# Side-chain changes in a minibinder against a peptidoglycan-binding protein

## Sequences and site

Target, a peptidoglycan-binding protein or possibly one domain of it: MVGPDTWRALVTGSSGGSGGSSGLLTHSQAAAKFSAAGITWSSSGGCSDRNSSACTSFDGLRQASADGAVALRGASGCALNITGGTETGHASGTYSHWNGYKLDFAMTSCLTNYVTGTFPYSGKRGDGASLYTAPSGNVYANEGSHWDVTFLN

Starting minibinder, 69 residues: QQNYSASDLDEIDELFKYIYHVVKYKKDKRIKRELIRIYKEYKRLRKQGLISAEEAVEMFEEFVKLLRQ

Here is the predicted structure of the unmutated complex.
């Protein structure tokens, strides 16, 4: 019999994780993976509280999203600085920041050259953001001040 | 009870559209044909108002899973 916790896992963006028991990471687990890969992060509030929009949090980040960011670091060779994770204040949705599908990366010429030179252009969003899509299904949106990446790998 | 809303359908419409652009680079013709079939069926159901947000999520995730193969 399927209990309440099973449907909550489906609703909260729990994945059928590989390499981990739940597929979702704590902030400390994700931060350790990022630090090991030389990825940095920052927030306007200098904090990691998931319930503050001024913070950058990785609590509840999908392992697949963290692995995707590490892969991006290795493949691009670019310095990566994450400016948005699972914290509140982002658009709602199934494939949202809150549900652990998205990370924001600070805009740099290195990252922009890598994304636009490696992945096919896949359209323009209604707000004007240019989109590039990797073969994995990862979608890169140029939002001007940052790259918003949806990790579907 | 659905945990999805009408705005979830708009989200899926946009993601599906962007990811569909890379189907033309798929080398496996059987996989490419199936990806095209899924997208066309999704578009048909969406236009007819015959798909719930939950069903759209299921179709989209099936599509992405197949794309990665």
């Amino acid at each position: 019999m399927v209990g309440p916790d099973t449907w909550r896992a489906l609703v909260t963006g729990s994945s059928g994780g590989s390499g981990g028991s739940s597929g979702l990471l704590t902030h400390s687990q994700a931060a350790a993976k990022f630090s090991a890969a030389g990825i940095t992060w920052s927030s306007s509030g200098g904090c990691s509280d998931r319930n503050s929009s001024a913070c950058t949090s990785f609590d509840g980040l999908r392992q697949a999203s963290a692995d995707g960011a590490v892969a991006l670091r290795g493949a691009s060779g670019c310095a990566l600085n994450i400016t948005g994770g699972t914290e509140t204040g982002h658009a709602s949705g199934t494939y949202s920041h809150w549900n652990g599908y998205k990370l924001d990366f600070a805009m740099t010429s290195c990252l922009t050259n890598y994304v636009t030179g490696t992945f096919p252009y896949s359209g323009k969003r209604g707000d004007g953001a240019s989109l590039y899509t990797a073969p994995s299904g990862n979608v890169y949106a140029n939002e001007g001040s940052h790259w918003d990446v949806t990790f579907l790998n | 009870q659905q945990n999805y809303s009408a705005s979830d359908l708009d989200e899926i419409d946009e993601l599906f559209k962007y990811i569909y652009h890379v189907v033309k680079y798929k080398k496996d013709k059987r996989i490419k044909r199936e990806l095209i079939r899924i997208y066309k069926e999704y578009k048909r159901l969406r236009k007819q108002g015959l798909i719930s947000a939950e069903e759209a999520v299921e179709m989209f995730e099936e599509f992405v899973k197949l794309l990665r193969q």

The binder met the target through helices 1 and 3. Helix 1 ran from the target's Gly93–Tyr95 loop across a strand surface bearing Ser122, Leu131, Thr133 and Val139, as far as Pro120. Helix 3 contacted target Tyr95, Ser136, Leu152 and Asn153.

All structures and binding changes described here were computational predictions, not experimental observations. In each round, a script changed the best design so far, called the baseline.

## Round 1: Tyr18→Ala

Binder Tyr18, in helix 1, rested on target Leu131. On this prediction, Tyr18→Ala would make binding stronger, and the variant became the baseline. The binder shifted, bringing Ala18 and Leu15 against target Val139 while helix 3 gave up some packing. Removing the bulky ring probably let helix 1 settle closer to the strands.

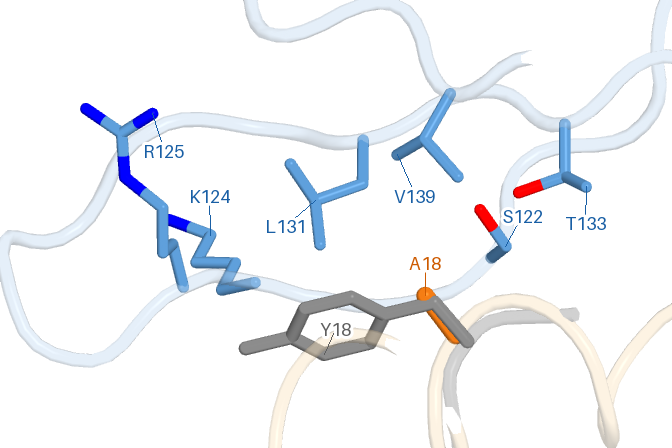
Tyr18→Ala, with the old side chain in gray, the new one in orange and target residues, including Leu131, Thr133 and Val139, in blue. Each close-up shows one of several predicted models, with close polar atoms joined by dashes; only those that persist from model to model count as bonds in the text.

## Round 2: Asp8→Pro and Glu11→Arg

In helix 1, Asp8 grazed target Gly93 and Thr94, while Glu11 lay against that loop and hydrogen-bonded to its backbone. The predicted interaction between the target and the Asp8→Pro, Glu11→Arg variant suffered greatly. No reliable binding arrangement emerged. Proline may have distorted the helix, or arginine may have suited the loop poorly; the effects were not separated.

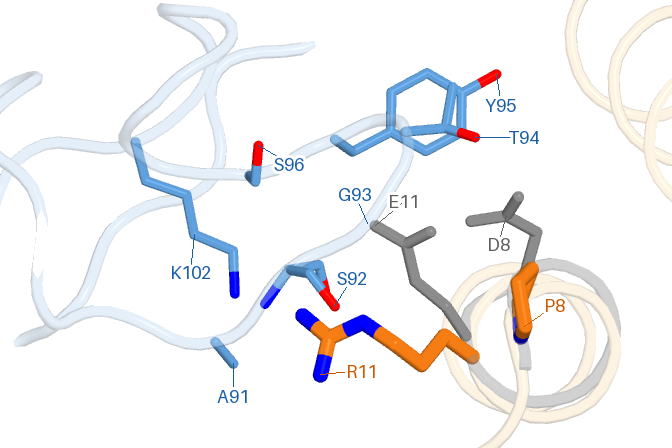
Asp8→Pro and Glu11→Arg, laid onto the baseline pose beside target Gly93, Thr94 and Tyr95.

## Round 3: Asp8→Glu

Binder Asp8 made only glancing contact with target Gly93 and Thr94. Introduced into the binder, Asp8→Glu gave a predicted affinity that was essentially conserved, and the baseline stayed. The longer acid hydrogen-bonded to target Thr94, but binder Glu11 lost its packing on that residue, perhaps cancelling any gain.

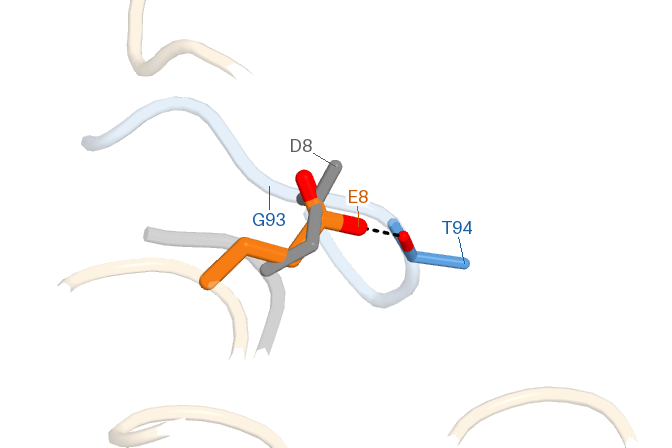
Asp8→Glu with target Gly93 and Thr94.

## Round 4: Glu11→Gln

Binder Glu11 hydrogen-bonded to the backbone of target Thr94 and Tyr95. On this prediction, Glu11→Gln would make binding little different, and it was not kept. Gln11 retained only the contacts with Tyr95, while the binder moved and gained others, including a salt bridge from its Glu55 to target Arg8. The negative charge at position 11 appeared dispensable.

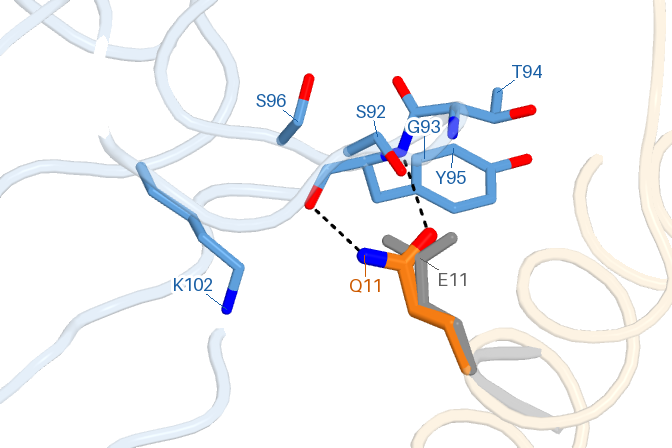
Glu11→Gln near target Thr94 and Tyr95, with the old binder laid onto the new pose.

## Round 5: Gln2→Asn and Val64→Thr

Binder Gln2, at the start of helix 1, had no persistent target contact, and Val64 in helix 3 only brushed target Ser136 and Leu152. The modelled interaction with the Gln2→Asn, Val64→Thr variant was largely unaffected, so the baseline stood. Neither new residue engaged the target steadily, suggesting that both positions were peripheral.

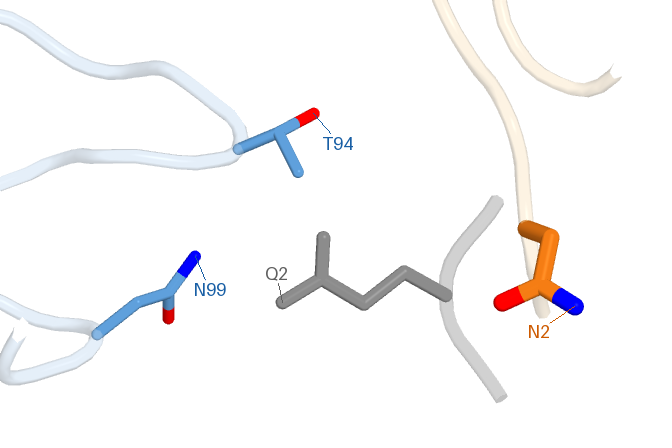
Gln2→Asn with target Thr94 and Asn99.

## Round 6: Arg68→Glu

Binder Arg68, at the end of helix 3, lay against target Ser136 and Asn153 and hydrogen-bonded to the Leu152 backbone. Arg68→Glu gave a compromised predicted affinity and was discarded. Glu68 touched only Asn153, and new packing elsewhere did not compensate. The shorter carboxylate, unable to donate a hydrogen bond, probably could not anchor the helix as arginine had.

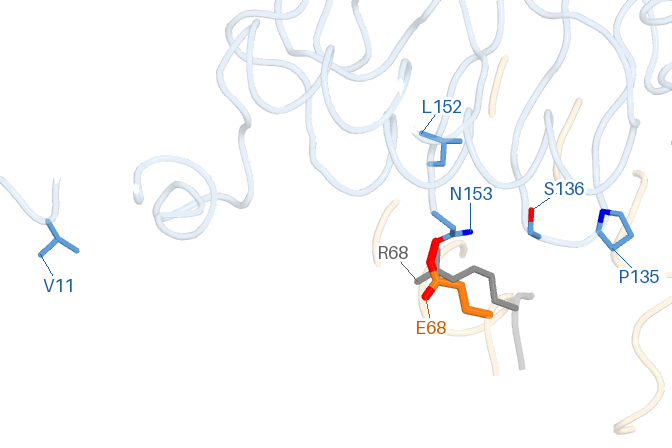
Arg68→Glu with target Ser136, Leu152 and Asn153.

## Round 7: Ala18→Asn

Binder Ala18 sat against target Val139. On this prediction, Ala18→Asn would make binding much weaker, so alanine remained. Asn18 contacted target Leu131, as tyrosine had, and the binder shifted, separating its Leu15 from target Val139 and its Ile19 from target Gly137. The larger, polar amide seemed to undo the close fit of helix 1.

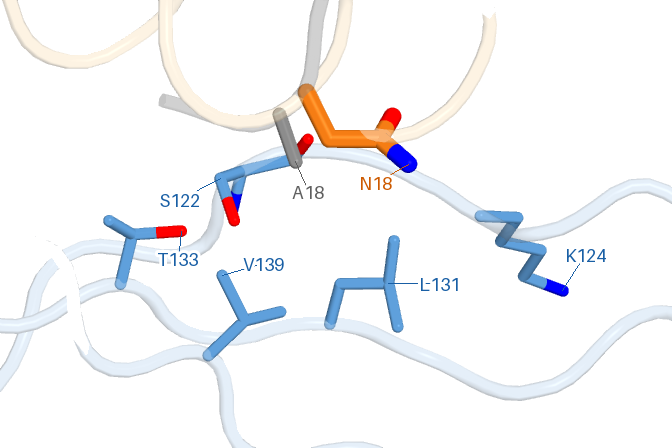
Ala18→Asn with target Leu131, Thr133 and Val139.

## Round 8: His21→Phe and Phe60→Leu

His21 in helix 1 touched target Ser122, and Phe60 in helix 3 leaned on target Tyr95 and Leu152. The computed interaction with the His21→Phe, Phe60→Leu variant was about the same, and neither change was retained. Phe21 still met Ser122, whereas Leu60 reached only Tyr95. In a shifted pose, binder Glu61 lost its hydrogen bond to Tyr95, but new packing by binder Val57 and Val64 may have offset the losses.

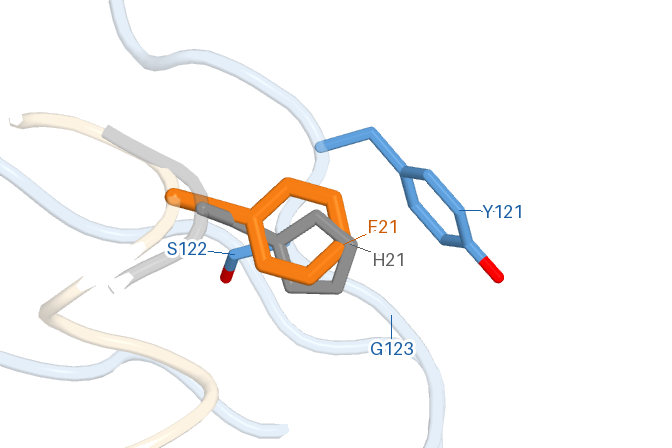
His21→Phe with target Tyr121, Ser122 and Gly123.

## Round 9: Asp8→Ala and Glu11→Pro

Binder Asp8 skimmed the target's Gly93–Tyr95 loop, which Glu11 held through packing and hydrogen bonds. Introduced together, Asp8→Ala and Glu11→Pro lowered the predicted affinity and were dropped. Neither new residue kept a stable target contact. Losing both polar side chains, or straining helix 1 with proline, could have been responsible.

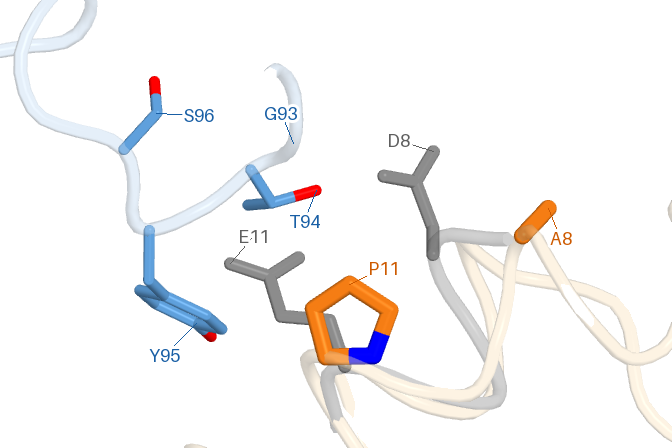
Asp8→Ala and Glu11→Pro with target Gly93, Thr94 and Tyr95.

## Round 10: Glu11→Leu and His21→Ala

Binder Glu11 engaged target Gly93, Thr94 and Tyr95, and His21 rested on target Ser122. On this prediction, Glu11→Leu with His21→Ala would make binding stronger, and both joined Ala18 in the baseline. Leu11 merely grazed target Ser92, and Ala21 kept the Ser122 contact. Binder Asp8 now nestled against target Gly93 and Thr94, and binder Val57 reached Thr94. The benefit may have come from this reseating on the loop, although neither change could be credited alone.

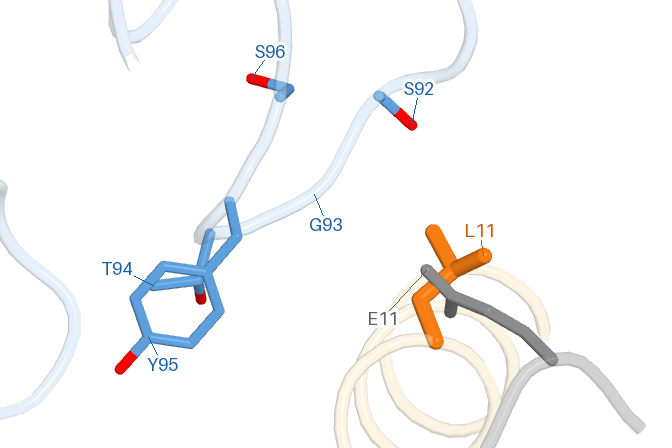
Glu11→Leu with target Ser92, Gly93, Thr94 and Tyr95.

## Round 11: Glu61→Asn

Binder Glu61, in helix 3, hydrogen-bonded to target Tyr95. The predicted interaction between the target and the Glu61→Asn variant suffered, and glutamate stayed. Asn61 preserved the bond, while binder Ile19 lost target Thr133 and binder Val64 gained target Leu152. A neutral amide may have been a poorer partner for the tyrosine hydroxyl than a carboxylate.

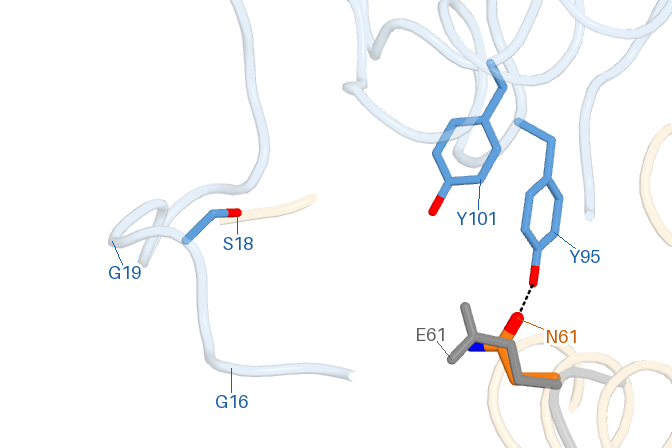
Glu61→Asn with target Tyr95 and Tyr101.

## Round 12: Val22→Leu and Glu61→Met

Val22 in helix 1 fitted against target Pro120 and Thr133, while binder Glu61 bonded to target Tyr95. Introduced into the binder, Val22→Leu and Glu61→Met gave a severely compromised predicted affinity and were rejected. The variant could not be placed on the target with confidence. Leucine may have crowded its site, and methionine lacked the carboxylate, but their shares in the loss were unresolved.

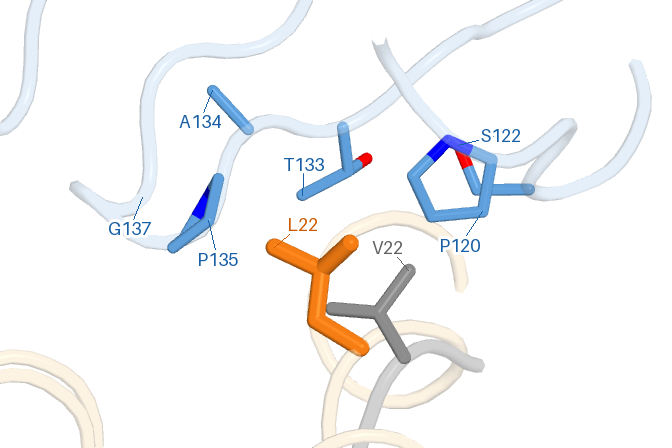
Val22→Leu, laid onto the baseline pose beside target Pro120 and Thr133.

## Round 13: Glu58→Gln and Glu61→Asp

In helix 3, Glu58 had no lasting target contact, whereas Glu61 hydrogen-bonded to target Tyr95. On this prediction, Glu58→Gln with Glu61→Asp would leave binding much the same, and the baseline was unchanged. Gln58 remained outside the interface and Asp61 kept the bond, suggesting that a shorter acid could serve.

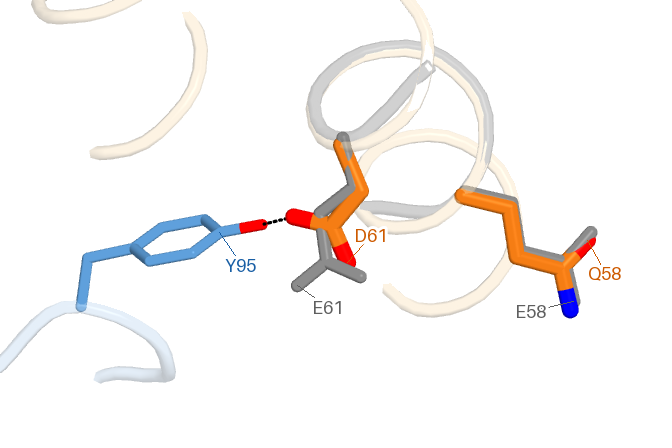
Glu58→Gln and Glu61→Asp with target Tyr95, the old binder laid onto the new pose.

## Round 14: Glu61→Asp

Binder Glu61, the partner of target Tyr95, was next shortened on its own. The modelled interaction with the Glu61→Asp variant was essentially unaffected, and the change was not adopted. Asp61 held the hydrogen bond, with the same surrounding contact changes as Asn61. Contacts therefore did not explain why these similarly sized residues fared differently; charge was the likelier cause.

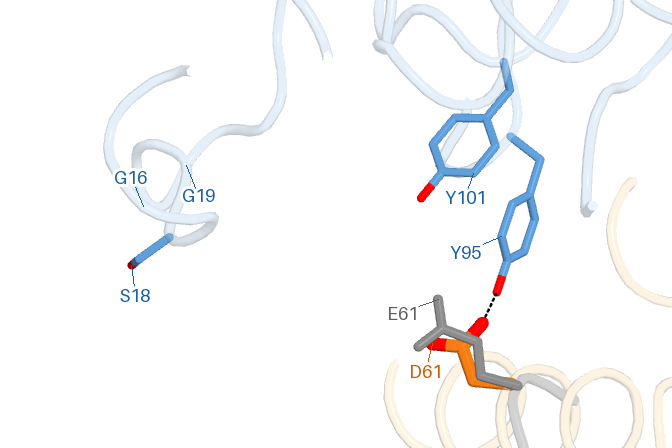
Glu61→Asp with target Tyr95 and Tyr101.

## Round 15: Glu61→Trp

Binder Glu61 offered target Tyr95 a flexible, acidic hydrogen-bond partner. Glu61→Trp gave a sharply reduced predicted affinity and was discarded. No dependable pose was obtained. The indole removed the carboxylate and may also have been too bulky for the space beside Tyr95.

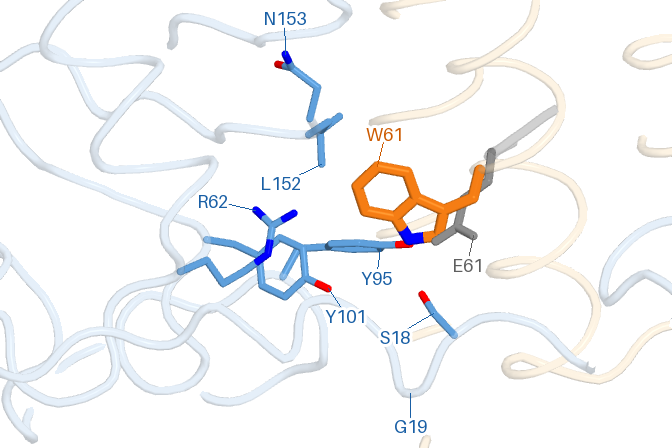
Glu61→Trp with target Tyr95, Tyr101 and Leu152.

## Round 16: Asp8→Asn and Ala18→His

In this baseline, binder Asp8 lay against target Gly93 and Thr94 and hydrogen-bonded to the latter, while the backbone of binder Ala18 bonded to target Thr133. On this prediction, Asp8→Asn with Ala18→His would make binding weaker, and neither was kept. Asn8 preserved the bonds to Thr94. His18 bonded to the backbone of target Ser122 and Lys124 and touched Leu131, but binder Leu15 and Ile19 lost target Thr150 and Gly137, respectively. Disturbed helix packing plausibly outweighed the new bonds, though histidine was not tested alone.

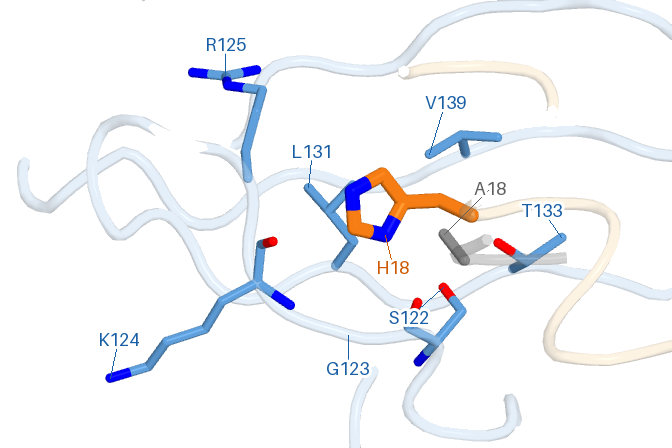
Ala18→His with target Ser122, Lys124, Leu131 and Thr133.

## Round 17: Ala18→Leu

Binder Ala18 lay close enough to target Thr133 to bond through its own backbone. The computed interaction between the target and the Ala18→Leu variant suffered heavily, and alanine was retained. The binder's placement became uncertain. Since hydrophobic and polar replacements had both fared poorly, the position appeared to need a small residue, although the penalty did not simply track size.

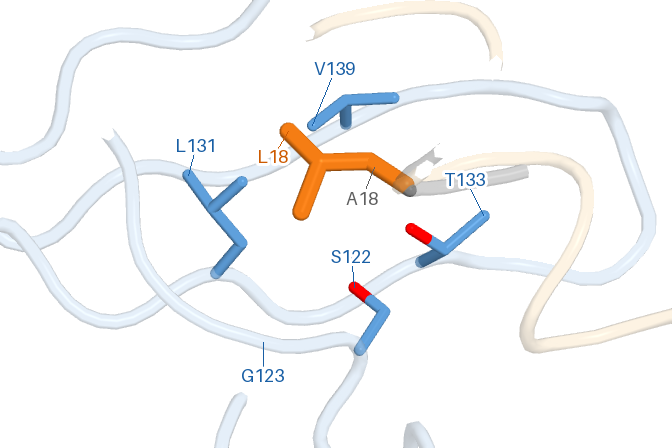
Ala18→Leu, laid onto the baseline pose beside target Leu131, Thr133 and Val139.

## Round 18: Tyr4→Trp

Binder Tyr4, near the start of helix 1, rested on target Ser92. Introduced into the binder, Tyr4→Trp gave a greatly compromised predicted affinity and was not kept. The pose moved, and Trp4 found no consistent contact. The larger ring may not have fitted beside the loop, but the lost contact alone hardly explained so large an effect.

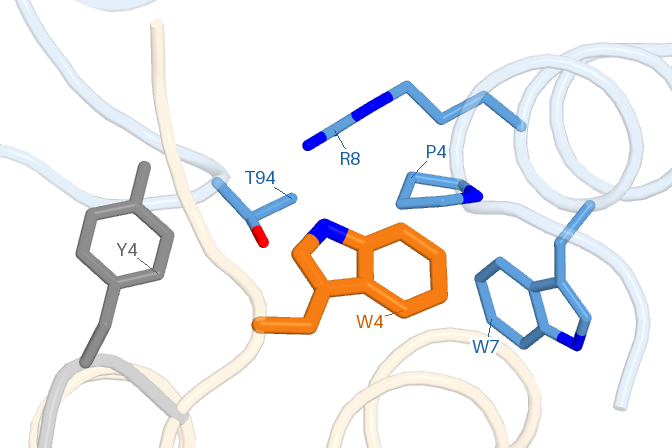
Tyr4→Trp with target Pro4, Trp7, Arg8 and Thr94, the old binder laid onto the new pose.

## The resulting design and the target's preferences

The best design was that of round 10, carrying Glu11→Leu, Tyr18→Ala and His21→Ala. It was predicted to bind far better than the starting design, through a confidently modelled interface.

Final sequence: QQNYSASDLDLIDELFKAIYAVVKYKKDKRIKRELIRIYKEYKRLRKQGLISAEEAVEMFEEFVKLLRQ

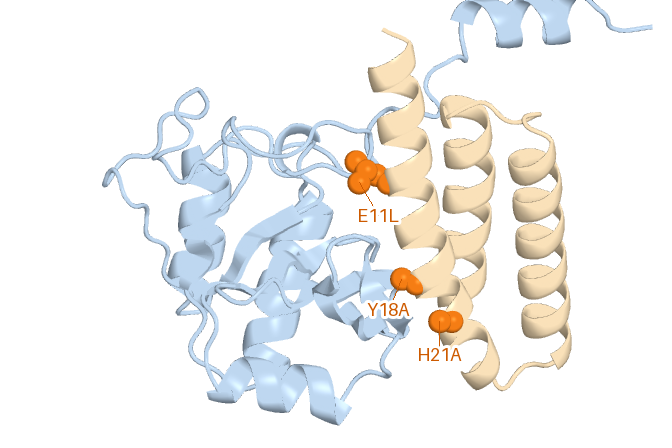
The final complex, with the target in pale blue, the binder in pale orange and side chains that differ from the start as orange spheres.

The predictions favored a helix 1 lying close against the target's strands. This called for alanine at binder position 18, flanked by hydrophobic Leu15, Ile19 and Val22, which together covered target Thr133, Val139 and Thr150. Binder Tyr25 met target Pro120 at one end, while binder Tyr4 and a hydrogen-bonding Asp8 held the target's Ser92–Thr94 stretch at the other. Binder Leu11 and Ala21 were favored as a pair.

Target Tyr95 was surrounded by nonpolar binder residues, Ile12, Leu15, Val57 and Phe60, and its preferred hydrogen-bond partner at binder position 61 was an acid, either glutamate or aspartate. Binder Arg68 tied the end of helix 3 to the backbone of target Leu152.

In the binder, the predictions argued against larger residues at position 18, uncharged ones at 61, glutamate at 68 and tryptophan at 4. Proline at 8 or 11 and leucine at 22 also looked unfavorable, although each was tried only alongside another change.